User: A single arginine sits amid acidic and hydrophobic residues at the site I want to bind, on a helix-turn-helix domain protein from Acinetobacter. My binder is a nanobody.

Target: MSSSNTEQLKAYLSKMTIEERKAFAKACLTTLGNLQQIIYVNKKCGAALAIRIDKESEGKVPCDELCPDVDFDYVRSQALTA

Starting design: EVQLVESGGGVVQPGRSLRLSCAASGFTISDYYMHWVRQAPGKGLEWIGNINPSGYLGYNPSLKSLVTISRDDSTNTLYLQMNSLRAEDTAIYYCARAVFLAALLSAGDLDSWGKGTLVTVSS

The predicted pose of the binder on its target:
């Protein structure tokens, strides 16, 4: 299954003022306009941005749902075996 | 003040099921990524899976069909259900906490661990 789900990102941002949304986008190294394209226009969210969104939302917006093309479970399974 | 205490381990026969518990105190488990990790005798650590603050579940692809993670926010407790247990599932099972999911992608940043609970699968 490779379809993305942006509903948690949308819900997370909906609790913020416009200025808070802009600050969040800046912390993720993107713009609010780009986030809006991902949510409303089905623009693809790249892996690096998905990871930054996950981090800046303190885990409330999982990178796995934003970027399902990356097998994050496989990556995690390899992180501890090194 | 942060504590994680695993329980429910013991000796079980092959083919049986077992549910492990991880009681958390000093923090709210729904605010963190909560993980299950195991270590078989003489082996390295193996990631089993996680649950994120929103309830999203991730699983080690090699274990996905055998395990289920759940969380009870009202009791601040994490669970690991294991089915169809095999001798190779003998291990110490740990629960652990991380601030965000991406920490595991760059380095093992599990910042709090329980002492573990031993599961022995033996006839």
């Amino acid at each position: 299954m490779s379809s993305s789900n942006t509903e948690q990102l949308k819900a997370y941002l909906s609790k913020m003022t416009i200025e808070e949304r802009k600050a969040f986008a800046k912390a993720c190294l993107t713009t609010l306009g780009n986030l809006q394209q991902i949510i409303y226009v089905n623009k693809k969210c790249g892996a690096a941005l998905a990871i930054r969104i996950d981090k800046e939302s303190e885990g409330k917006v999982p990178c796995d749902e934003l970027c399902p093309d990356v097998d994050f479970d496989y990556v995690r399974s390899q992180a501890l075996t090194a | 003040e942060v504590q994680l205490v695993e329980s429910g381990g013991g000796v079980v026969q092959p083919g049986r099921s077992l549910r492990l518990s991880c009681a958390a105190s000093g923090f709210t488990i729904s605010d963190y990524y909560m993980h299950w990790v195991r270590q078989a005798p003489g082996k390295g650590l193996e990631w089993i899976g996680n649950i994120n603050p929103s309830g999203y579940l991730g699983y080690n692809p090699s274990l996905k069909s055998l395990v289920t993670i759940s969380r009870d926010d009202s009791t601040n407790t994490l669970y690991l259900q294991m089915n169809s247990l095999r001798a190779e599932d003998t291990a110490i099972y740990y629960c652990a906490r991380a601030v965000f999911l991406a920490a595991l992608l760059s380095a093992g940043d599990l910042d709090s661990w329980g002492k573990g609970t031993l599961v022995t699968v033996s006839s």

How do the two meet?

Model: The structures and outcomes here all come from computational prediction, not measurement. Residues are numbered sequentially along each chain, without an antibody scheme. The binder's Tyr33 hydrogen-bonds to target Asp54, its CDR2 lies along the target loop around Gly59, and its framework Trp47 rests against the helix carrying that arginine, Arg76.

User: What does Ser54Asp do to the binder?

Model: It makes a poorer predicted binder than the start. Ser54, in CDR2, grazes target Gln8, Lys60 and Pro62, and with aspartate the nanobody cannot be placed reliably. A charged group may be hard to accommodate against this loop.

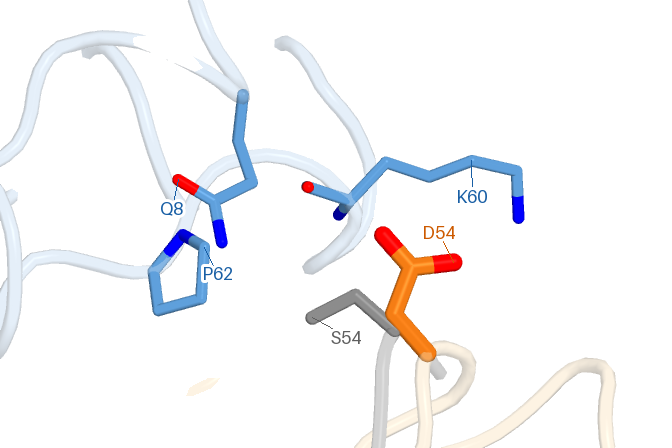
Ser54Asp is shown near target Gln8, Lys60 and Pro62, with the old side chain gray, the new one orange and target residues blue. Here and below, any dashes link polar atoms that lie close in one sampled model; the description keeps to bonds found in a majority of the models.

User: And Tyr33Ser+Gly58Lys?

Model: That variant is far less likely to bind, by the model, and has no dependable pose. Tyr33 in CDR1 lies against target Asp54 and Gly59, probably beyond serine's reach, while lysine adds bulk where CDR2's Gly58 skims target Asp73. Either mutation could be responsible.

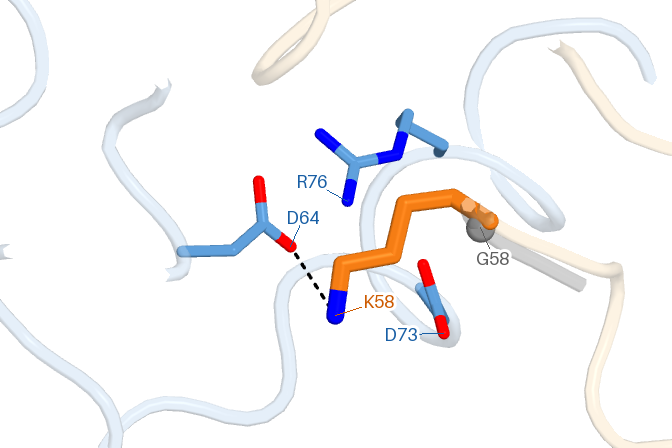
Gly58Lys is shown with target Asp64, Asp73 and Arg76.

User: How about Tyr56Asn+Phe100Tyr?

Model: It underperforms the start in silico. Tyr56 in CDR2 covers target Pro62, Asp64 and Glu65, whereas Phe100 in CDR3 only brushes target Lys55. Losing the broad ring at 56 is a plausible cost, but the variant's placement is uncertain and the two effects cannot be separated.

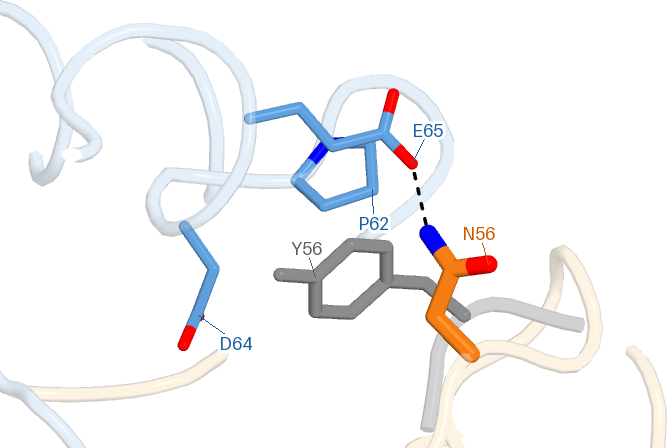
Tyr56Asn appears beside target Pro62, Asp64 and Glu65.

User: What happens with Pro53Lys+Tyr59Asn?

Model: Binding is less likely than for the start, by the model. In CDR2, Pro53 rests on target Gly59, and the backbone of Tyr59 hydrogen-bonds to target Asp73. The variant settles into no clear arrangement, perhaps because these side chains help shape CDR2.

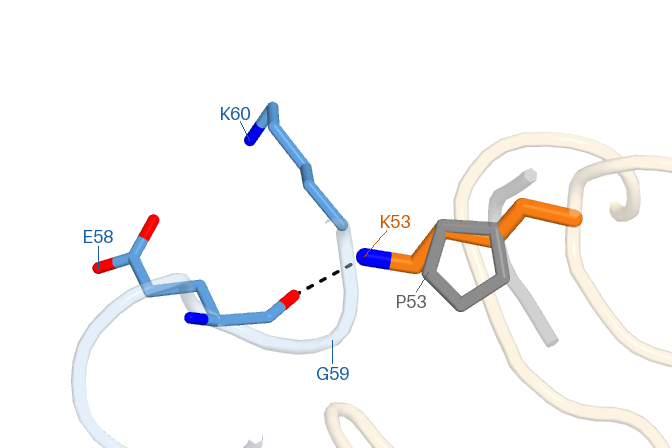
Pro53Lys is drawn with target Glu58, Gly59 and Lys60.

User: And Gly58Thr alone?

Model: This is a much poorer predicted binder than the start, again without a trustworthy pose. Both variants replacing the binder's Gly58 fare badly, suggesting little room for a side chain near target Asp73, or a need for glycine's backbone flexibility.

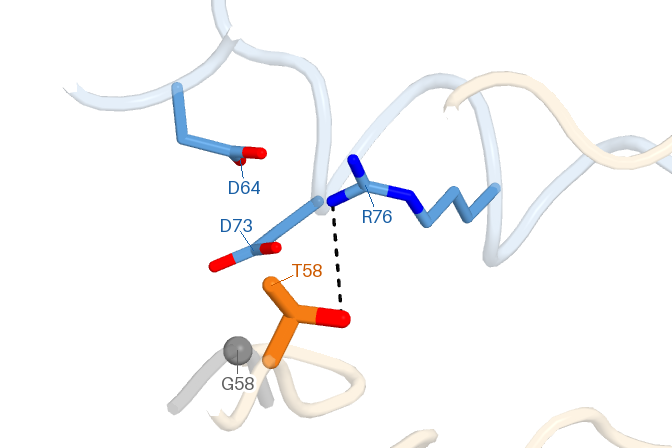
Gly58Thr is shown near target Asp64, Asp73 and Arg76.

User: What about Ser54Thr?

Model: The modelled interface improves greatly, making this the best design so far. Where serine made glancing contact, threonine lies against target Lys60 and hydrogen-bonds to its backbone. The added methyl group may hold the hydroxyl in a useful orientation. The binder's Leu104 also gains contact with target Val75.

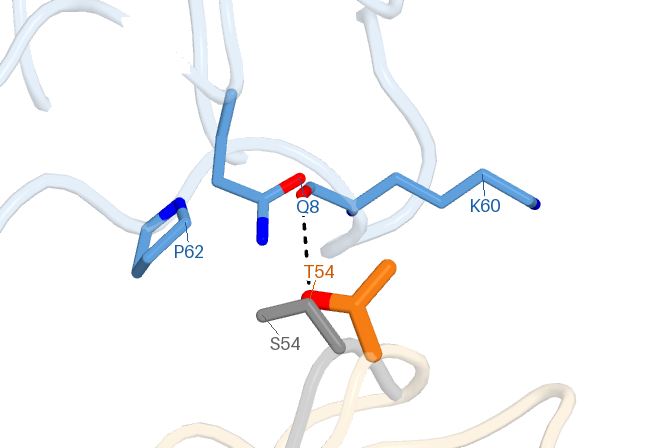
Ser54Thr appears with target Gln8, Lys60 and Pro62.

User: From there, what does Thr54Val do?

Model: It underperforms by a wide margin in silico, so threonine stays. Valine has nearly the same shape and touches target Lys60 and Pro62, but lacks the hydroxyl. That points to the hydrogen bond as important in this design.

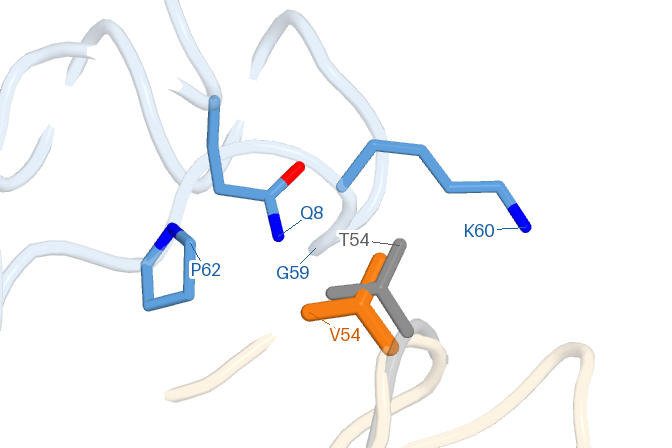
Thr54Val is drawn with target Gln8, Gly59, Lys60 and Pro62.

User: How does Phe100Arg+Leu101Gly fare?

Model: It is a better predicted binder, and both CDR3 mutations are carried forward. Arg100 forms a salt bridge with target Glu58, which Leu101 previously leaned on, while Gly101 just grazes target Lys55. A charged partner probably suits glutamate better, though neither mutation is tested alone. Elsewhere, binder Leu105 gains target Ala79, binder Trp47 loses target Leu80, and Thr54 loses its hydrogen bond.

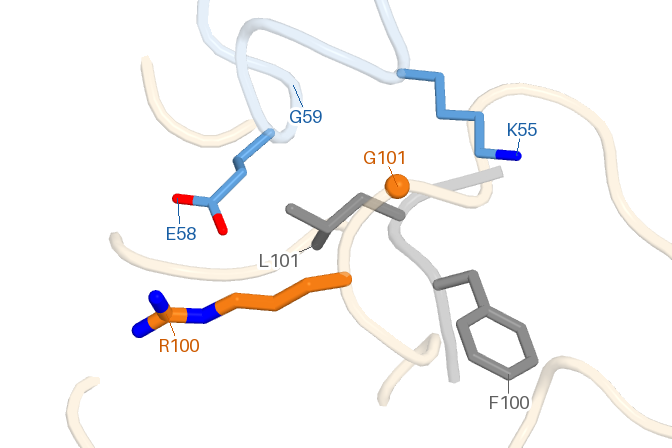
Phe100Arg+Leu101Gly is shown with target Lys55, Glu58 and Gly59.

User: And Ala103Leu+Ala107Glu?

Model: The modelled interface deteriorates. In CDR3, Ala103 sits against target Asp54 and makes a backbone hydrogen bond to target Arg76. Leucine instead contacts target Ile51 and Phe72, which the binder's Leu104 loses, so it may displace its neighbor. Glu107 presses on target Leu80, which alanine only skimmed, and binder Leu105 loses target Ala79. Neither mutation is kept.

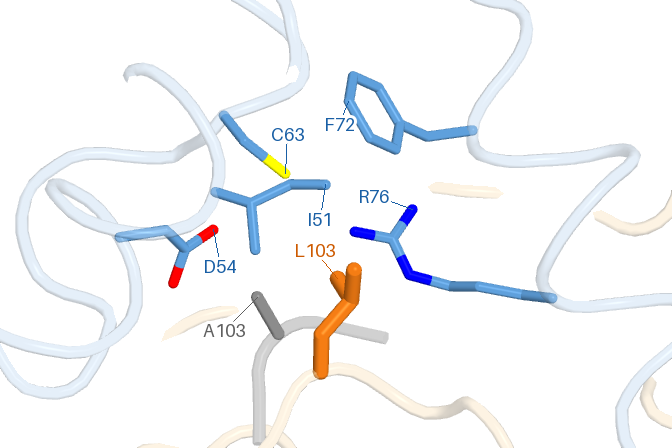
Ala103Leu appears among target Ile51, Asp54, Phe72 and Arg76.

User: What does Tyr56Arg give?

Model: It is about as likely to bind as the best design so far, by the model, and tyrosine stays. Arginine keeps the contacts with target Pro62, Asp64 and Glu65 and adds salt bridges to both acids. Repulsion from nearby target Arg76 may cancel that benefit.

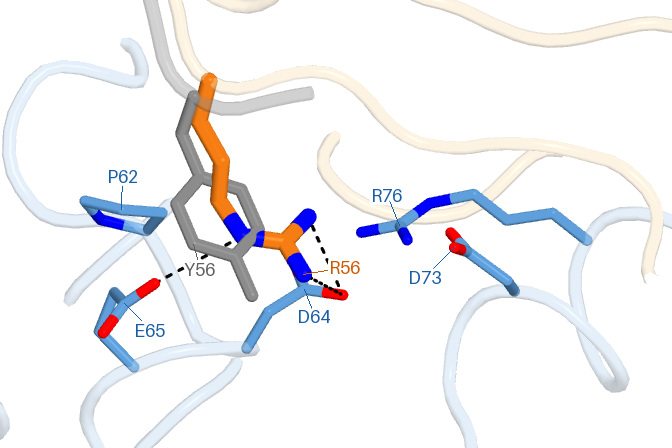
Tyr56Arg is drawn with target Pro62, Asp64, Glu65 and Arg76.

User: What about Thr54Val on the current design?

Model: This time performance in silico is essentially unchanged, and threonine is retained. Valine contacts target Gln8, Lys60 and Pro62. The threonine it replaces here touches Lys60 without a hydrogen bond, which may explain why the hydroxyl is now dispensable.

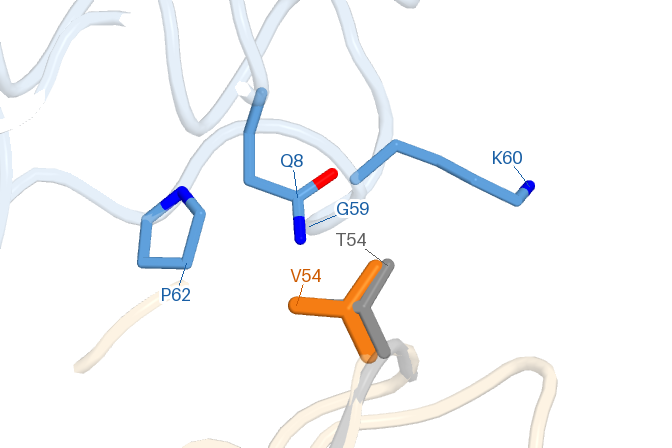
Thr54Val is shown beside target Gln8, Gly59, Lys60 and Pro62.

User: And Leu57Ala?

Model: It outperforms the best design so far in silico and takes its place. Neither side chain at this CDR2 position has a consistent target contact, so the effect looks indirect. The loop may settle closer: binder Asn52 gains target Pro62, binder Pro53 gains target Lys60, and Thr54 recovers its hydrogen bond to that lysine's backbone.

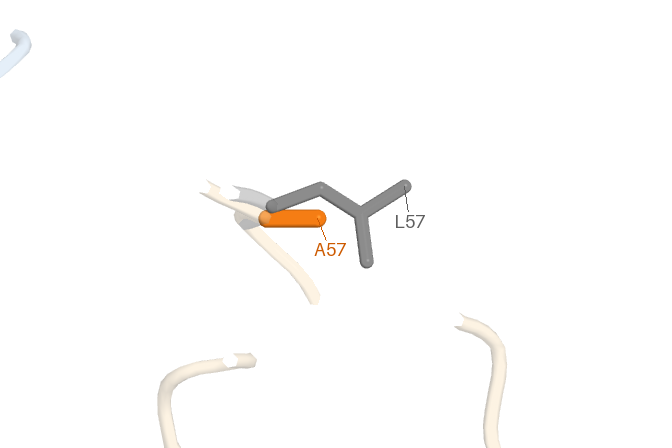
Leu57Ala is shown with no target residue close enough to draw.

User: What comes of Tyr56Arg+Gly101Leu?

Model: The modelled interface deteriorates sharply. Of tyrosine's target partners, Arg56 keeps only Asp64, forming a salt bridge while lying near the like charge of target Arg76. Leu101 leans on target Lys55, which glycine hardly reached. Binder Thr54 gains target Pro62, but it and Asn52 lose their hydrogen bonds, and Pro53 loses target Lys60. CDR2 appears dislodged. Tyr56Arg was neutral on an earlier design, so Leu101 or the combination may be responsible.

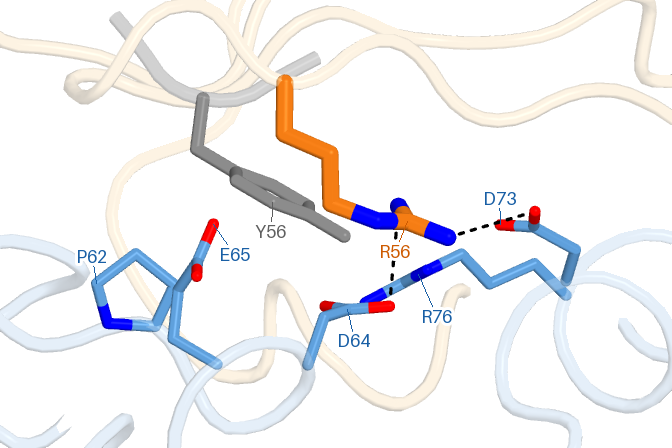
Tyr56Arg appears near target Pro62, Asp64, Glu65 and Arg76.

User: How about Leu105Asp?

Model: By the model, it is far less likely to bind. Leu105 in CDR3 nestles against target Arg76, Ala79 and Leu80, and the aspartate variant cannot be positioned with confidence. Burying a short, charged side chain on that largely nonpolar surface is probably costly.

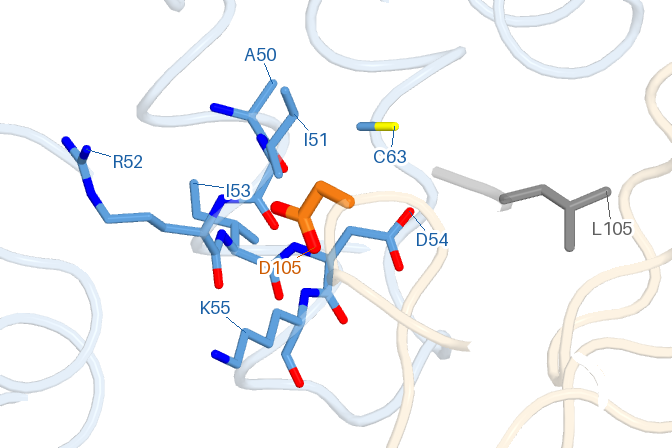
Leu105Asp, laid onto the earlier design's pose, is shown with target residues including Ile51, Asp54 and Lys55.

User: And Tyr59Phe?

Model: It is a comparable predicted binder and is not adopted. The hydrogen bond to target Asp73 comes from the binder's backbone and survives, so the tyrosine hydroxyl seems to matter little. Binder Arg100 also gains packing against target Glu58.

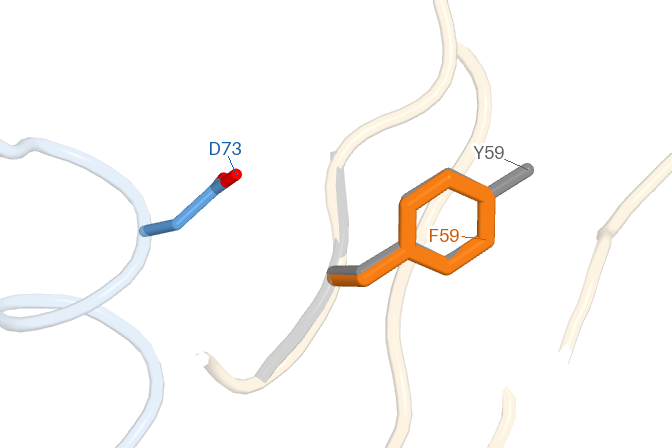
Tyr59Phe is drawn with target Asp73.

User: What does Leu105His do?

Model: It underperforms heavily in silico. Histidine keeps target Arg76 and Leu80 and hydrogen-bonds to the arginine's backbone, but loses target Ala79. Binder Trp47 and Leu104 gain contacts, while Tyr33, Leu45 and Pro53 give some up. Together with the aspartate result, this suggests the position needs a nonpolar side chain of leucine's shape.

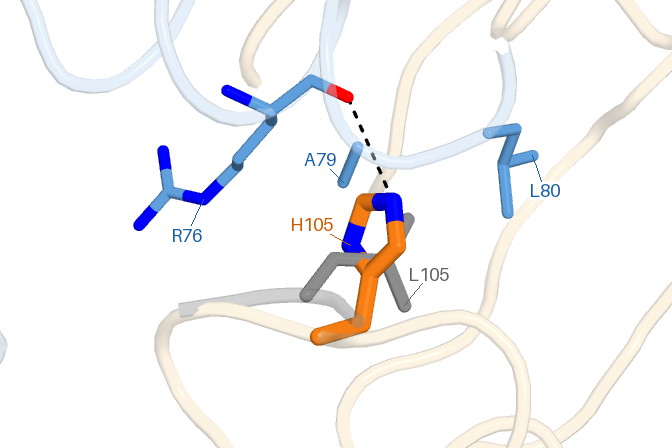
Leu105His is shown against target Arg76, Ala79 and Leu80.

User: And Ala103Leu+Leu110Ala?

Model: The result is a poorer predicted binder. Leu103 trades alanine's contacts with target Asp54 and Arg76 for target Ile51. Shortening CDR3's Leu110 removes a faint touch on target Leu80, which binder Leu105 also loses. Both variants containing Leu103 fall behind, hinting at crowding, though neither isolates it.

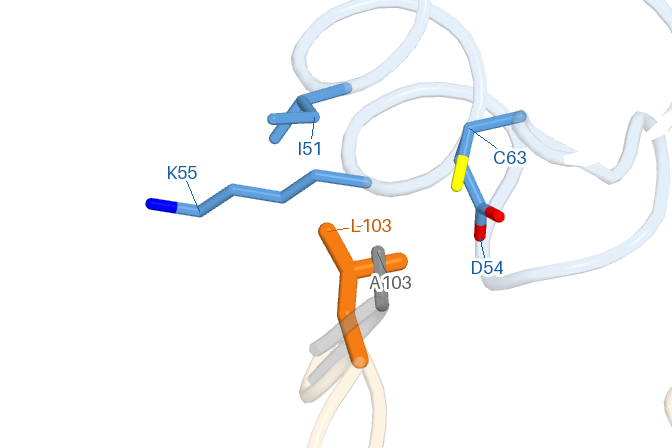
Ala103Leu appears with target Ile51, Asp54, Lys55 and Cys63.

User: Which design is best overall?

Model: The one carrying Ser54Thr+Leu57Ala+Phe100Arg+Leu101Gly. It is a far better predicted binder than the start, with a confidently modelled interface.

Final design: EVQLVESGGGVVQPGRSLRLSCAASGFTISDYYMHWVRQAPGKGLEWIGNINPTGYAGYNPSLKSLVTISRDDSTNTLYLQMNSLRAEDTAIYYCARAVRGAALLSAGDLDSWGKGTLVTVSS

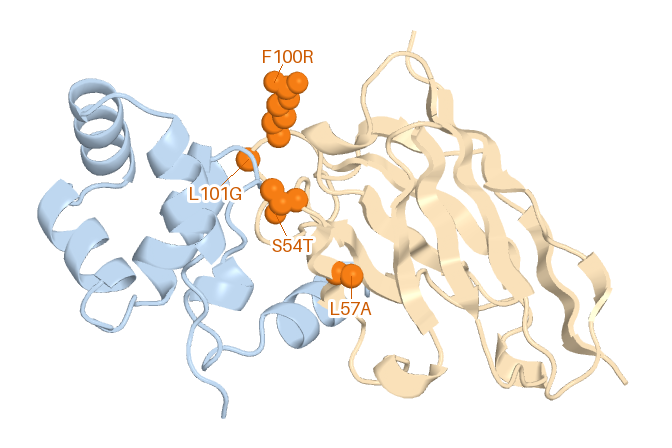
The final complex is shown with the target pale blue, the binder pale orange and the side chains that differ from the start as orange spheres.

User: So what does this target want from a binder?

Model: The predictions favor a CDR2 fitted closely to the target's loop, with Asn52 and Thr54 hydrogen-bonding to the backbone of target Gly59 and Lys60. Nearby, they favor a small residue at binder position 57, glycine at 58, and a large side chain such as tyrosine at 56. The target's Asp54 takes a hydrogen bond from binder Tyr33, and its Glu58 pairs with binder Arg100, favored alongside Gly101.

On the target's helices, the preference is largely nonpolar. Binder Ala103 offers its backbone to target Arg76, leaving binder Leu104 on target Ile51 and Phe72, and binder Leu105 on target Arg76, Ala79 and Leu80. Framework Val37, Leu45 and Trp47 extend that surface. The predictions argue against aspartate at binder position 54 or removing its hydroxyl when bonded, a side chain at 58, polar replacements at 105 and, less certainly, bulk at 101 or 103.